Designing a nanobody against an N-acetyltransferase

The target is an N-acetyltransferase from Sphingomonadales, or possibly one domain of it. Its site is a largely helical surface, bordered by loops and strands.

Target sequence: MTAPLLTTERFELWLPQAEDLEGLYRLTEDEETRRFLGGAVADRTDSFGRLLKNAGCWSLYGYGTFAVRPRGETELIANCGVFHTWRGLPGLDDVAEGGWIVRKDWWGRGVAGEVMRCALDWFDATHGAPRVACMIEEGNTASERVAASLGFVEYHRHQDPDGHYLRLYERSGCRT

The binder is a nanobody of 112 residues, starting as: EVQLVESGGGLVQAGGSLRLSCVASGITLSMILMAWYRQPPGNERDWVATISIAKTRYADSVKGRFTVSRDNAKNTLYLQMNSLEPEDTATYYCWDTFRNIWGQGTLVTVSS

Computed backbone of the complex, before any changes:
């Protein structure tokens, strides 16, 4: 594909490509960002696994996360969208899940909200507006605000083995 | 150049069945996301079904009555419509979602 699948006012939303590896790695160089991804030390091996998993979602299910670039630029600054998941948590097996990772120097600029509204609109039109879940660590107020703005509503609160709470959200589009 | 051509529409009695075809040229259907939409007379297009490799999803109004399938050898997408109701009367379109290409449609009329 030689063009983005979708565009917003400021951004282009691209399907995954092998060349995304370095950009995906740079999204997770920031330690605070990695905390929201399970706290693992990020390296290119981990980024490669996430790239392949996302490519697999797109291939098998017809949705996944987008490589997000500012319009007219090639630099990847976010990875956002609706992907297919099986987490072994209540309501999170074999379902669509929304997620967003924005590079730290772009935080507080409304990126996740702008991109996710576009991605969810496309997902709803393409896949018939099924339920979409998301999972946010309790206390991540920025992500909780994004989820609320997108129409996600909490349905469960889960305590992980470390004693931290995960808030589980869901959203359904209005389709007939 | 990509083209989608629907066929198989017509007049059928309520309770009857039809199978619609969408033949693609310029692309290979086996690896792409395809959808069926329908447009009832005087109304907007409504989502009917979407087929990917791993999942097929259906609108609640057709679930259990309609089945999407594909024949990779013929590069053709099918919509099998059973237990048809007058409310299923519409022009039916197939849609290549990634390229945003629609077929010209095939009319289905379900009489009482």
């Amino acid at each position: 594909m030689t063009a983005p699948l979708l565009t917003t006012e400021r951004f282009e939303l691209w399907l995954p490509q092998a060349e995304d590896l370095e950009g995906l790695y740079r999204l997770t160089e920031d330690e605070e960002t990695r905390r929201f991804l399970g706290g693992a030390v990020a390296d290119r091996t981990d980024s490669f696994g996430r790239l392949l998993k996302n490519a697999g979602c797109w291939s098998l299910y017809g949705y996944g996360t987008f490589a997000v670039r500012p319009r007219g630029e090639t630099e990847l600054i976010a990875n956002c969208g609706v992907f297919h998941t099986w987490r072994g948590l209540p309501g999170l097996d074999d379902v669509a899940e929304g997620g967003w990772i924005v590079r730290k120097d772009w935080w507080g600029r409304g990126v996740a909200g702008e991109v996710m509204r576009c991605a969810l609109d496309w997902f709803d039109a393409t896949h018939g507006a099924p339920r979409v879940a998301c999972m946010i660590e309790e206390g991540n107020t920025a992500s909780e605000r994004v989820a609320a703005s997108l129409g996600f509503v909490e349905y469960h609160r889960h305590q992980d083995p470390d004693g931290h709470y995960l808030r589980l959200y869901e959203r359904s589009g209005c389709r007939t | 150049e990509v083209q989608l051509v629907e066929s198989g529409g017509g007049l059928v009695q309520a309770g009857g069945s039809l199978r619609l075809s969408c033949v693609a040229s310029g692309i290979t259907l086996s690896m792409i996301l395809m959808a069926w939409y329908r447009q009832p007379p005087g109304n907007e297009r409504d989502w009917v079904a979407t087929i990917s490799i791993a999942k097929t999803r259906y609108a609640d109004s057709v679930k259990g009555r309609f089945t999407v399938s594909r024949d990779n050898a013929k590069n053709t997408l099918y919509l099998q419509m059973n237990s048809l109701e007058p409310e299923d009367t519409a022009t039916y379109y197939c849609w290549d979602t990634f390229r945003n290409i629609w077929g010209q449609g095939t009319l289905v009329t379900v009489s009482s």

Numbering is sequential along each chain, rather than by an antibody scheme. The site centres on target Trp58 to Tyr63 and Trp122 to Pro130, which the binder meets with its framework and its three variable loops, CDR1 to CDR3. Nothing here is measured in a laboratory: every structure and every effect is a computed prediction. Each candidate makes substitutions in the best binder so far, called the parent.

For the p.Leu33Val/p.Thr97Pro candidate, the predicted strength of binding grows. In CDR1, Leu33 lies against target Gly62, Trp122, Thr126 and His127, while the smaller valine keeps only Gly62. In CDR3, Pro97 retains threonine's contact with target Thr126 and adds packing and a backbone hydrogen bond to Trp122. Binder Phe98 also reaches target Gly62. Proline may stiffen the loop while valine makes room, but their contributions cannot be separated. This candidate becomes the parent.

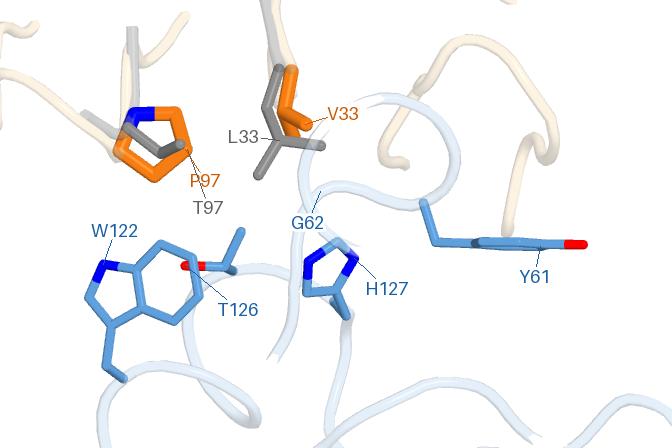
Close-up of p.Leu33Val/p.Thr97Pro, with old side chains gray, new ones orange, and target residues including Gly62, Trp122 and Thr126 blue. Here and below, any dashes link polar atoms that lie close in one sampled model; the text counts only contacts that most of the models share.

Carrying p.Thr50Ile/p.Arg57Lys, the binder is greatly impaired in predicted binding relative to the parent. Both positions are in CDR2. Isoleucine has no hydroxyl and loses Thr50's hydrogen bond to the backbone of target Thr126. Arg57 hydrogen-bonds to target Tyr63 and rests on His127 and Pro130, whereas the shorter lysine finds no lasting partner. Keeping the positive charge does not keep the contacts.

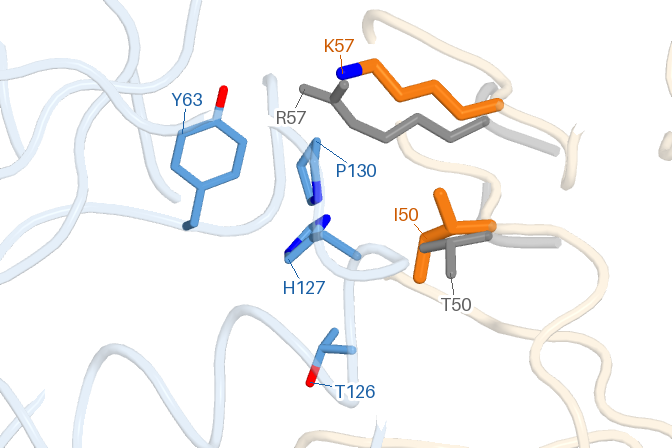
Substitutions p.Thr50Ile/p.Arg57Lys with target Tyr63, Thr126, His127 and Pro130.

The effect of p.Ala35Trp/p.Ala54Ile on computed binding is strongly detrimental. In the parent, CDR1 Ala35 just grazes target Thr126, and CDR2 Ala54 sits against target Leu60 and Tyr61. Both replacements add bulk, so crowding is plausible, but the candidate cannot be placed reliably and its contacts are unknown.

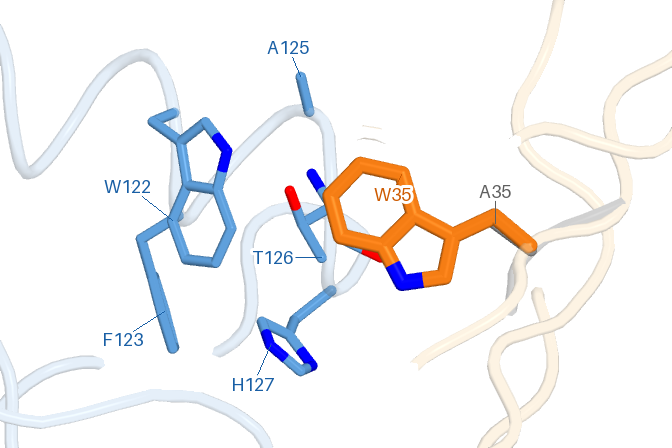
Substitution p.Ala35Trp laid onto the parent's pose, with target Trp122, Ala125, Thr126 and His127.

Binding with p.Ser52Ala/p.Phe98Leu is predicted to improve. In CDR2, Ala52 gives up serine's hydrogen bond to the backbone of target Leu60 but stays against Tyr61. In CDR3, Leu98 keeps target Trp58 and Trp122 and exchanges Leu15 and Gly62 for Leu5. Leucine may fit this hydrophobic patch more comfortably, or the serine bond may be worth little. Both substitutions pass into the new parent.

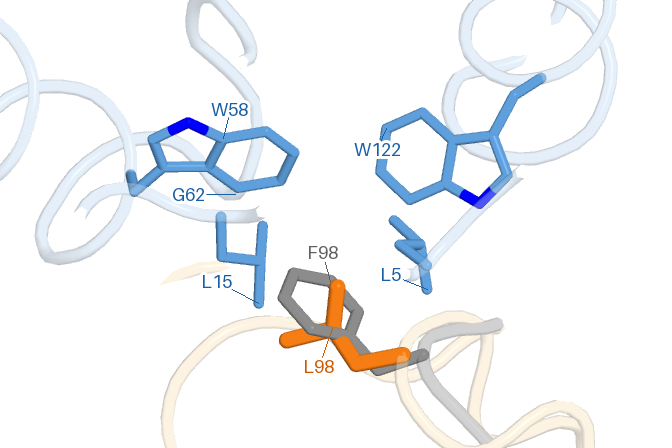
Substitution p.Phe98Leu with target Leu5, Leu15, Trp58, Gly62 and Trp122.

Against the target, the p.Pro97Asn/p.Leu98Pro candidate is predicted to perform far worse than the parent. The original CDR3 pair covers target Leu5, Trp58, Trp122 and Thr126. No dependable complex emerges for the new pair; moving the proline and adding a polar amide may spoil both loop shape and hydrophobic cover.

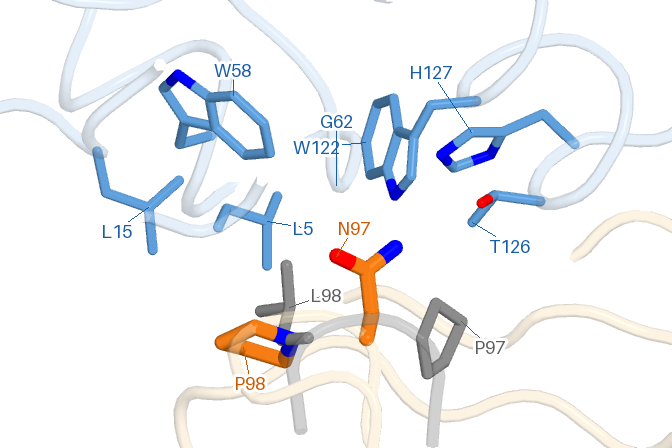
Substitutions p.Pro97Asn/p.Leu98Pro with target Leu5, Trp58, Trp122 and Thr126.

For the p.Ala52Asn/p.Leu98Asn candidate, modelled binding strength shrinks sharply. Amides replace nonpolar groups facing target Tyr61 and the patch of Leu5, Trp58 and Trp122. Burying an amide without hydrogen-bond partners is costly, which could explain the result, though the binder's placement is too uncertain to tell.

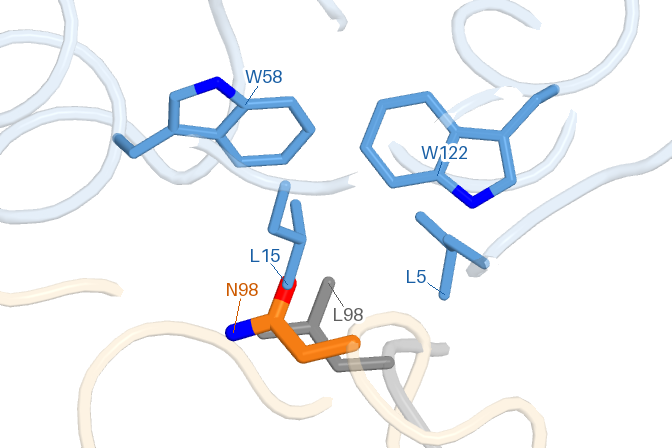
Substitution p.Leu98Asn with target Leu5, Leu15, Trp58 and Trp122.

Carrying p.Ala35Pro/p.Pro97Tyr, the binder is expected to bind much more weakly than the parent. Tyr97 keeps proline's packing partners and adds hydrogen bonds to target His127 and the Gly62 backbone, but binder Leu98 loses target Trp122. Pro35, like alanine, only brushes target Thr126, and may strain the binder's own backbone. New hydrogen bonds do not guarantee a better design.

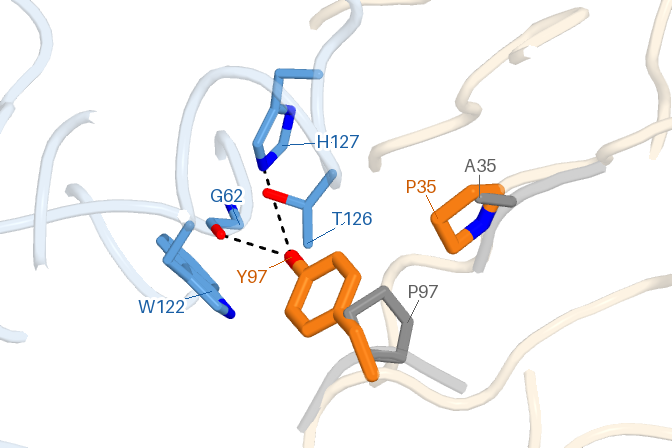
Substitutions p.Ala35Pro/p.Pro97Tyr with target Gly62, Trp122, Thr126 and His127.

The effect of p.Ala54Val/p.Trp95Leu on predicted binding is very unfavorable. Val54 preserves alanine's contacts, including the main-chain hydrogen bond with target Leu60. In CDR3, Trp95 lies on target Ala125 and Thr126, and leucine holds neither. Binder Thr50 and Arg57 also slip off target His127, and binder Pro97 off target Trp122, suggesting that the large ring helps seat its neighbours.

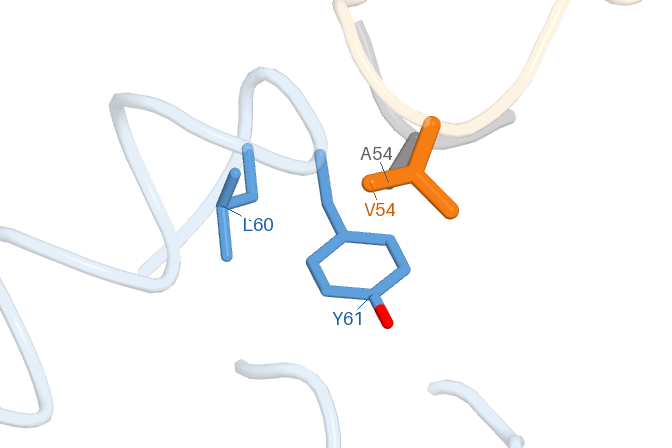
Substitution p.Ala54Val with target Leu60 and Tyr61.

Binding with p.Lys55Arg/p.Trp95Leu worsens greatly in the prediction. In CDR2, Arg55 reproduces lysine's packing against target Tyr61 and its salt bridge with Asp94. Leu95 again falls out of contact, and binder Pro97 again leaves target Trp122. The repetition casts suspicion on losing the tryptophan, although that change is not isolated.

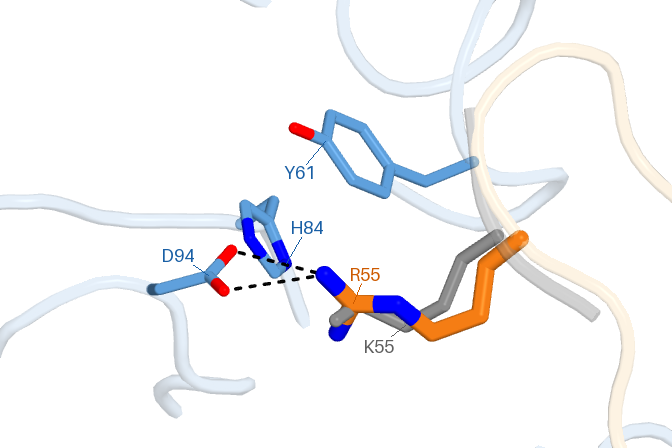
Substitution p.Lys55Arg with target Tyr61, His84 and Asp94.

Against the target, the p.Ile53Arg/p.Lys55Arg candidate is computed to perform on par with the parent. In CDR2, Arg53 keeps isoleucine's packing and main-chain bond with target Leu60 and adds hydrogen bonds to Ser59. Binder Arg55 maintains the salt bridge. The added bonds may merely replace bonds to water, and the parent is retained.

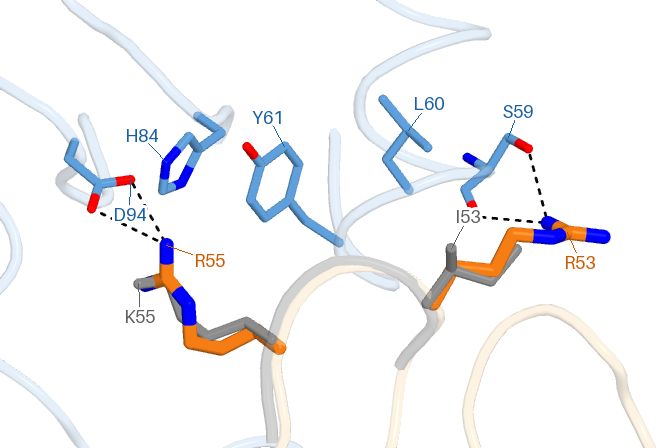
Substitutions p.Ile53Arg/p.Lys55Arg with target Ser59, Leu60, Tyr61 and Asp94.

For the p.Lys55His/p.Leu98Trp candidate, predicted binding strength falls steeply. His55 gains a hydrogen bond to the backbone of target Tyr61, but this short, mostly uncharged side chain loses the salt bridge with Asp94. Trp98 keeps leucine's partners and adds target Leu15. The missing charge, the bulky ring or both may be responsible.

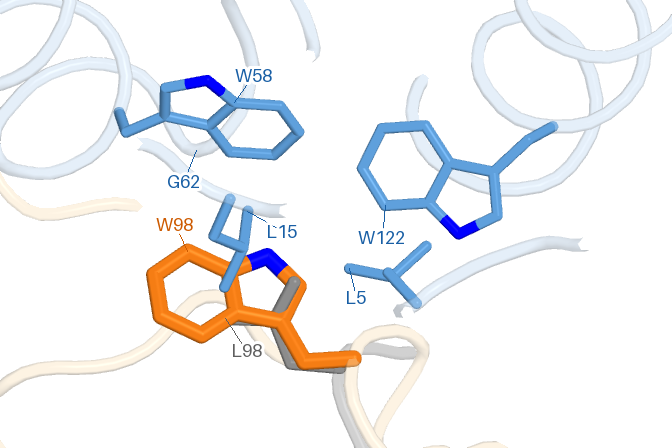
Substitution p.Leu98Trp with target Leu5, Leu15, Trp58 and Trp122.

Carrying p.Val33Ile/p.Trp95Gln, the binder is impaired in modelled binding compared with the parent. Ile33 touches target Gly62 just as valine does, while Gln95 lets go of target Ala125 and Thr126. Other binder residues lose packing on target His127 and Trp122, so glutamine, like leucine, seems unable to fill the ring's place.

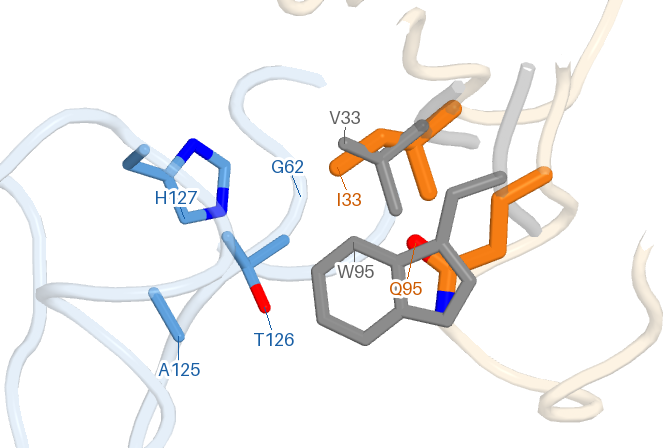
Substitutions p.Val33Ile/p.Trp95Gln with target Gly62, Ala125, Thr126 and His127.

The effect of p.Val33Ile/p.Leu98Val on expected binding is detrimental. Here Ile33 extends beyond target Gly62 to Thr126 and His127. Val98, however, keeps only target Leu5 and loses Trp58 and Trp122. Binder Ile32 picks up target Trp58, but valine may simply be too short to span the patch.

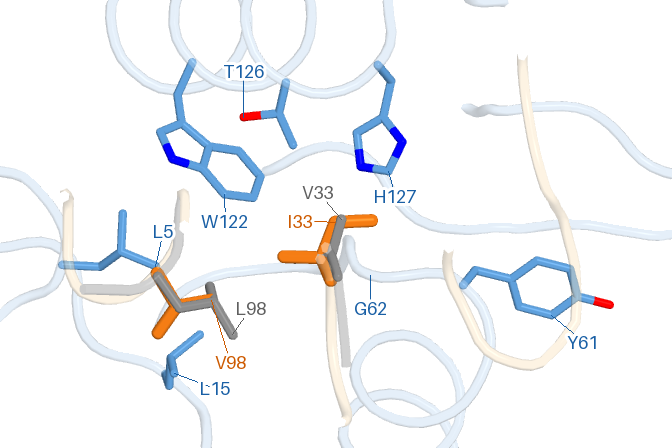
Substitutions p.Val33Ile/p.Leu98Val with target Leu5, Gly62, Trp122, Thr126 and His127.

Binding with p.Ala54Asp/p.Arg57Ile is predicted to worsen severely. Asp54 stays bonded to target Leu60 but leaves Tyr61, and Ile57 keeps target His127 but not Pro130. Both residues cover less than those they replace, and the shift toward negative charge may also be unwelcome at a site containing target Asp94.

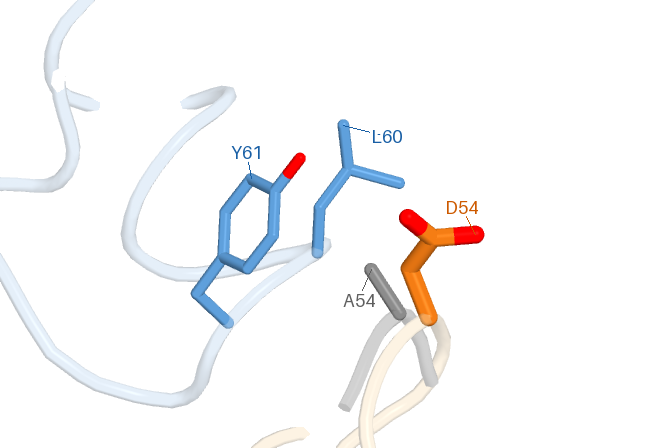
Substitution p.Ala54Asp with target Leu60 and Tyr61.

Against the target, the p.Ile32Val/p.Thr50Asp candidate is expected to perform about as well as the parent. In CDR1, Ile32 only skims target Trp58 and Gly62, and valine settles on Gly62. Asp50 trades threonine's hydrogen bond to the target Thr126 backbone for one to His127, while binder Trp47 takes up a bond to that backbone. The exchanges appear to balance, and the parent stays.

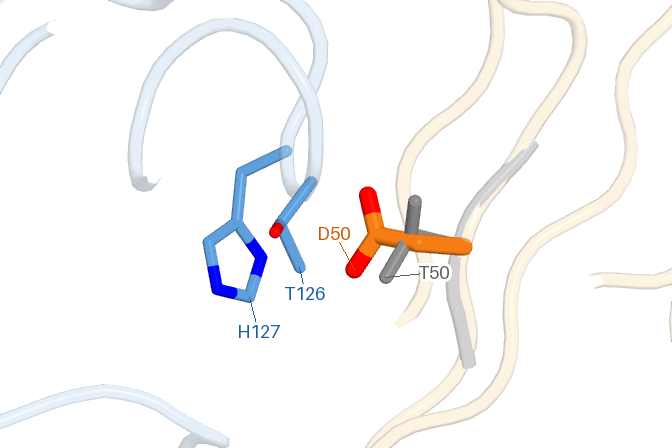
Substitution p.Thr50Asp with target Thr126 and His127.

For the p.Thr50Arg/p.Leu98Phe candidate, computed binding strength shrinks. Arg50 also moves its hydrogen bond to target His127, and the restored Phe98 adds target Leu15 and Gly62. Meanwhile binder Val33 and Pro97 lose their packing on target Gly62 and Trp122, respectively. The larger side chains may gain contacts at their neighbours' expense.

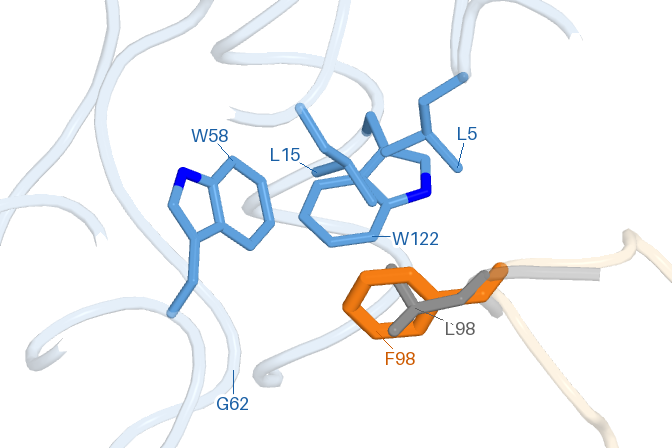
Substitution p.Leu98Phe with target Leu5, Leu15, Trp58, Gly62 and Trp122.

Carrying p.Ala35Gly/p.Lys55Arg, the binder is weaker than the parent in predicted binding. Gly35 loses alanine's faint touch on target Thr126, and Arg55 keeps target Tyr61 and Asp94. These contacts hardly explain the result. Since Arg55 also appears in a neutral candidate, one possibility is that glycine loosens the binder's fold.

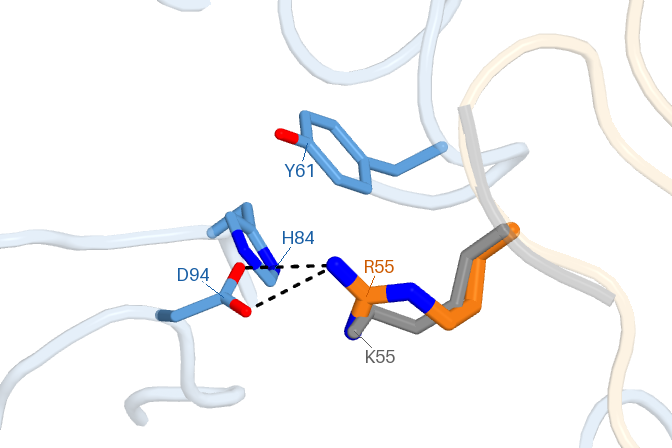
Substitution p.Lys55Arg with target Tyr61, His84 and Asp94.

The effect of p.Pro97Phe/p.Leu98Lys on modelled binding is highly detrimental. Phenylalanine replaces the compact ring lying on target Trp122 and Thr126, and lysine puts a charge where leucine meets target Leu5, Trp58 and Trp122. Either could disrupt the fit, but there is no trustworthy bound structure to inspect.

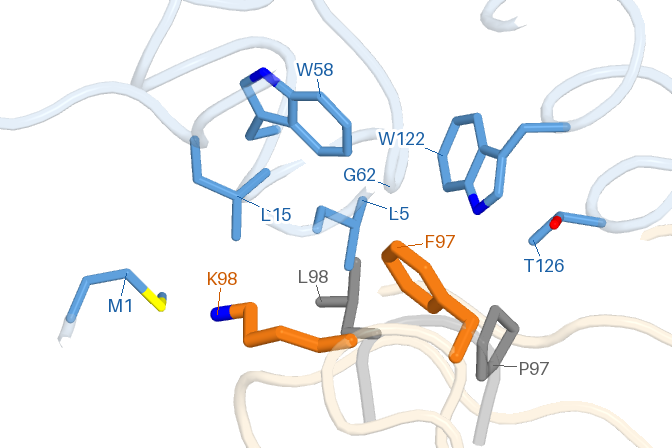
Substitutions p.Pro97Phe/p.Leu98Lys with target Leu5, Trp58, Trp122 and Thr126.

The best design overall carries p.Leu33Val/p.Ser52Ala/p.Thr97Pro/p.Phe98Leu. Its interface is confidently modelled, and its predicted binding is far better than that of the starting design.

Final sequence: EVQLVESGGGLVQAGGSLRLSCVASGITLSMIVMAWYRQPPGNERDWVATIAIAKTRYADSVKGRFTVSRDNAKNTLYLQMNSLEPEDTATYYCWDPLRNIWGQGTLVTVSS

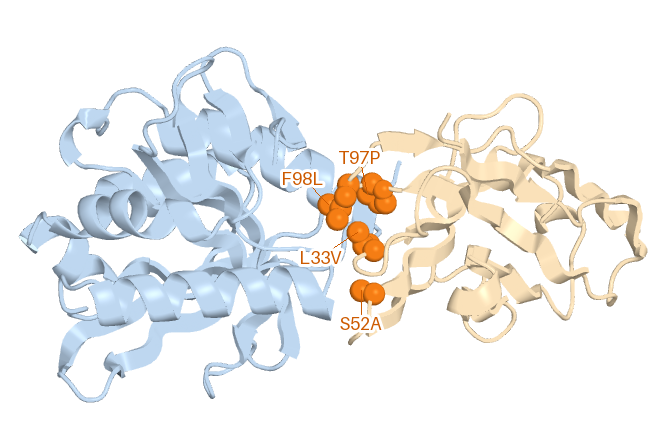
The whole final complex, with the target pale blue, the binder pale orange, and side chains that differ from the start as orange spheres.

Because substitutions come in pairs, the preferences of single positions remain inferences. In CDR3, the predictions favor a closely fitted hydrophobic surface: a large Trp95 on target Ala125 and Thr126, a compact Pro97 on target Trp122 and Thr126, and a medium-sized Leu98 across target Leu5, Trp58 and Trp122. Beside them, CDR1 Val33 covers target Gly62.

In CDR2, they favor small alanines at 52 and 54 against target Tyr61, main-chain bonds from 53 and 54 to target Leu60, a positive charge at 55 for target Asp94, and Arg57 along target His127 and Pro130. A short hydrogen-bonding residue suits binder position 50, and positions 32 and 53 show some latitude. Framework Tyr37 bonds to the target Ala125 backbone and framework Trp47 rests on target His127 and Gly128, though neither is varied.

The predictions argue against replacing binder Ala35, Arg57, Trp95 or Pro97, enlarging Ala54, removing the charge at 55, or making 98 polar, shorter or bulkier. Above all, they favor side chains that fit together over those that merely add contacts.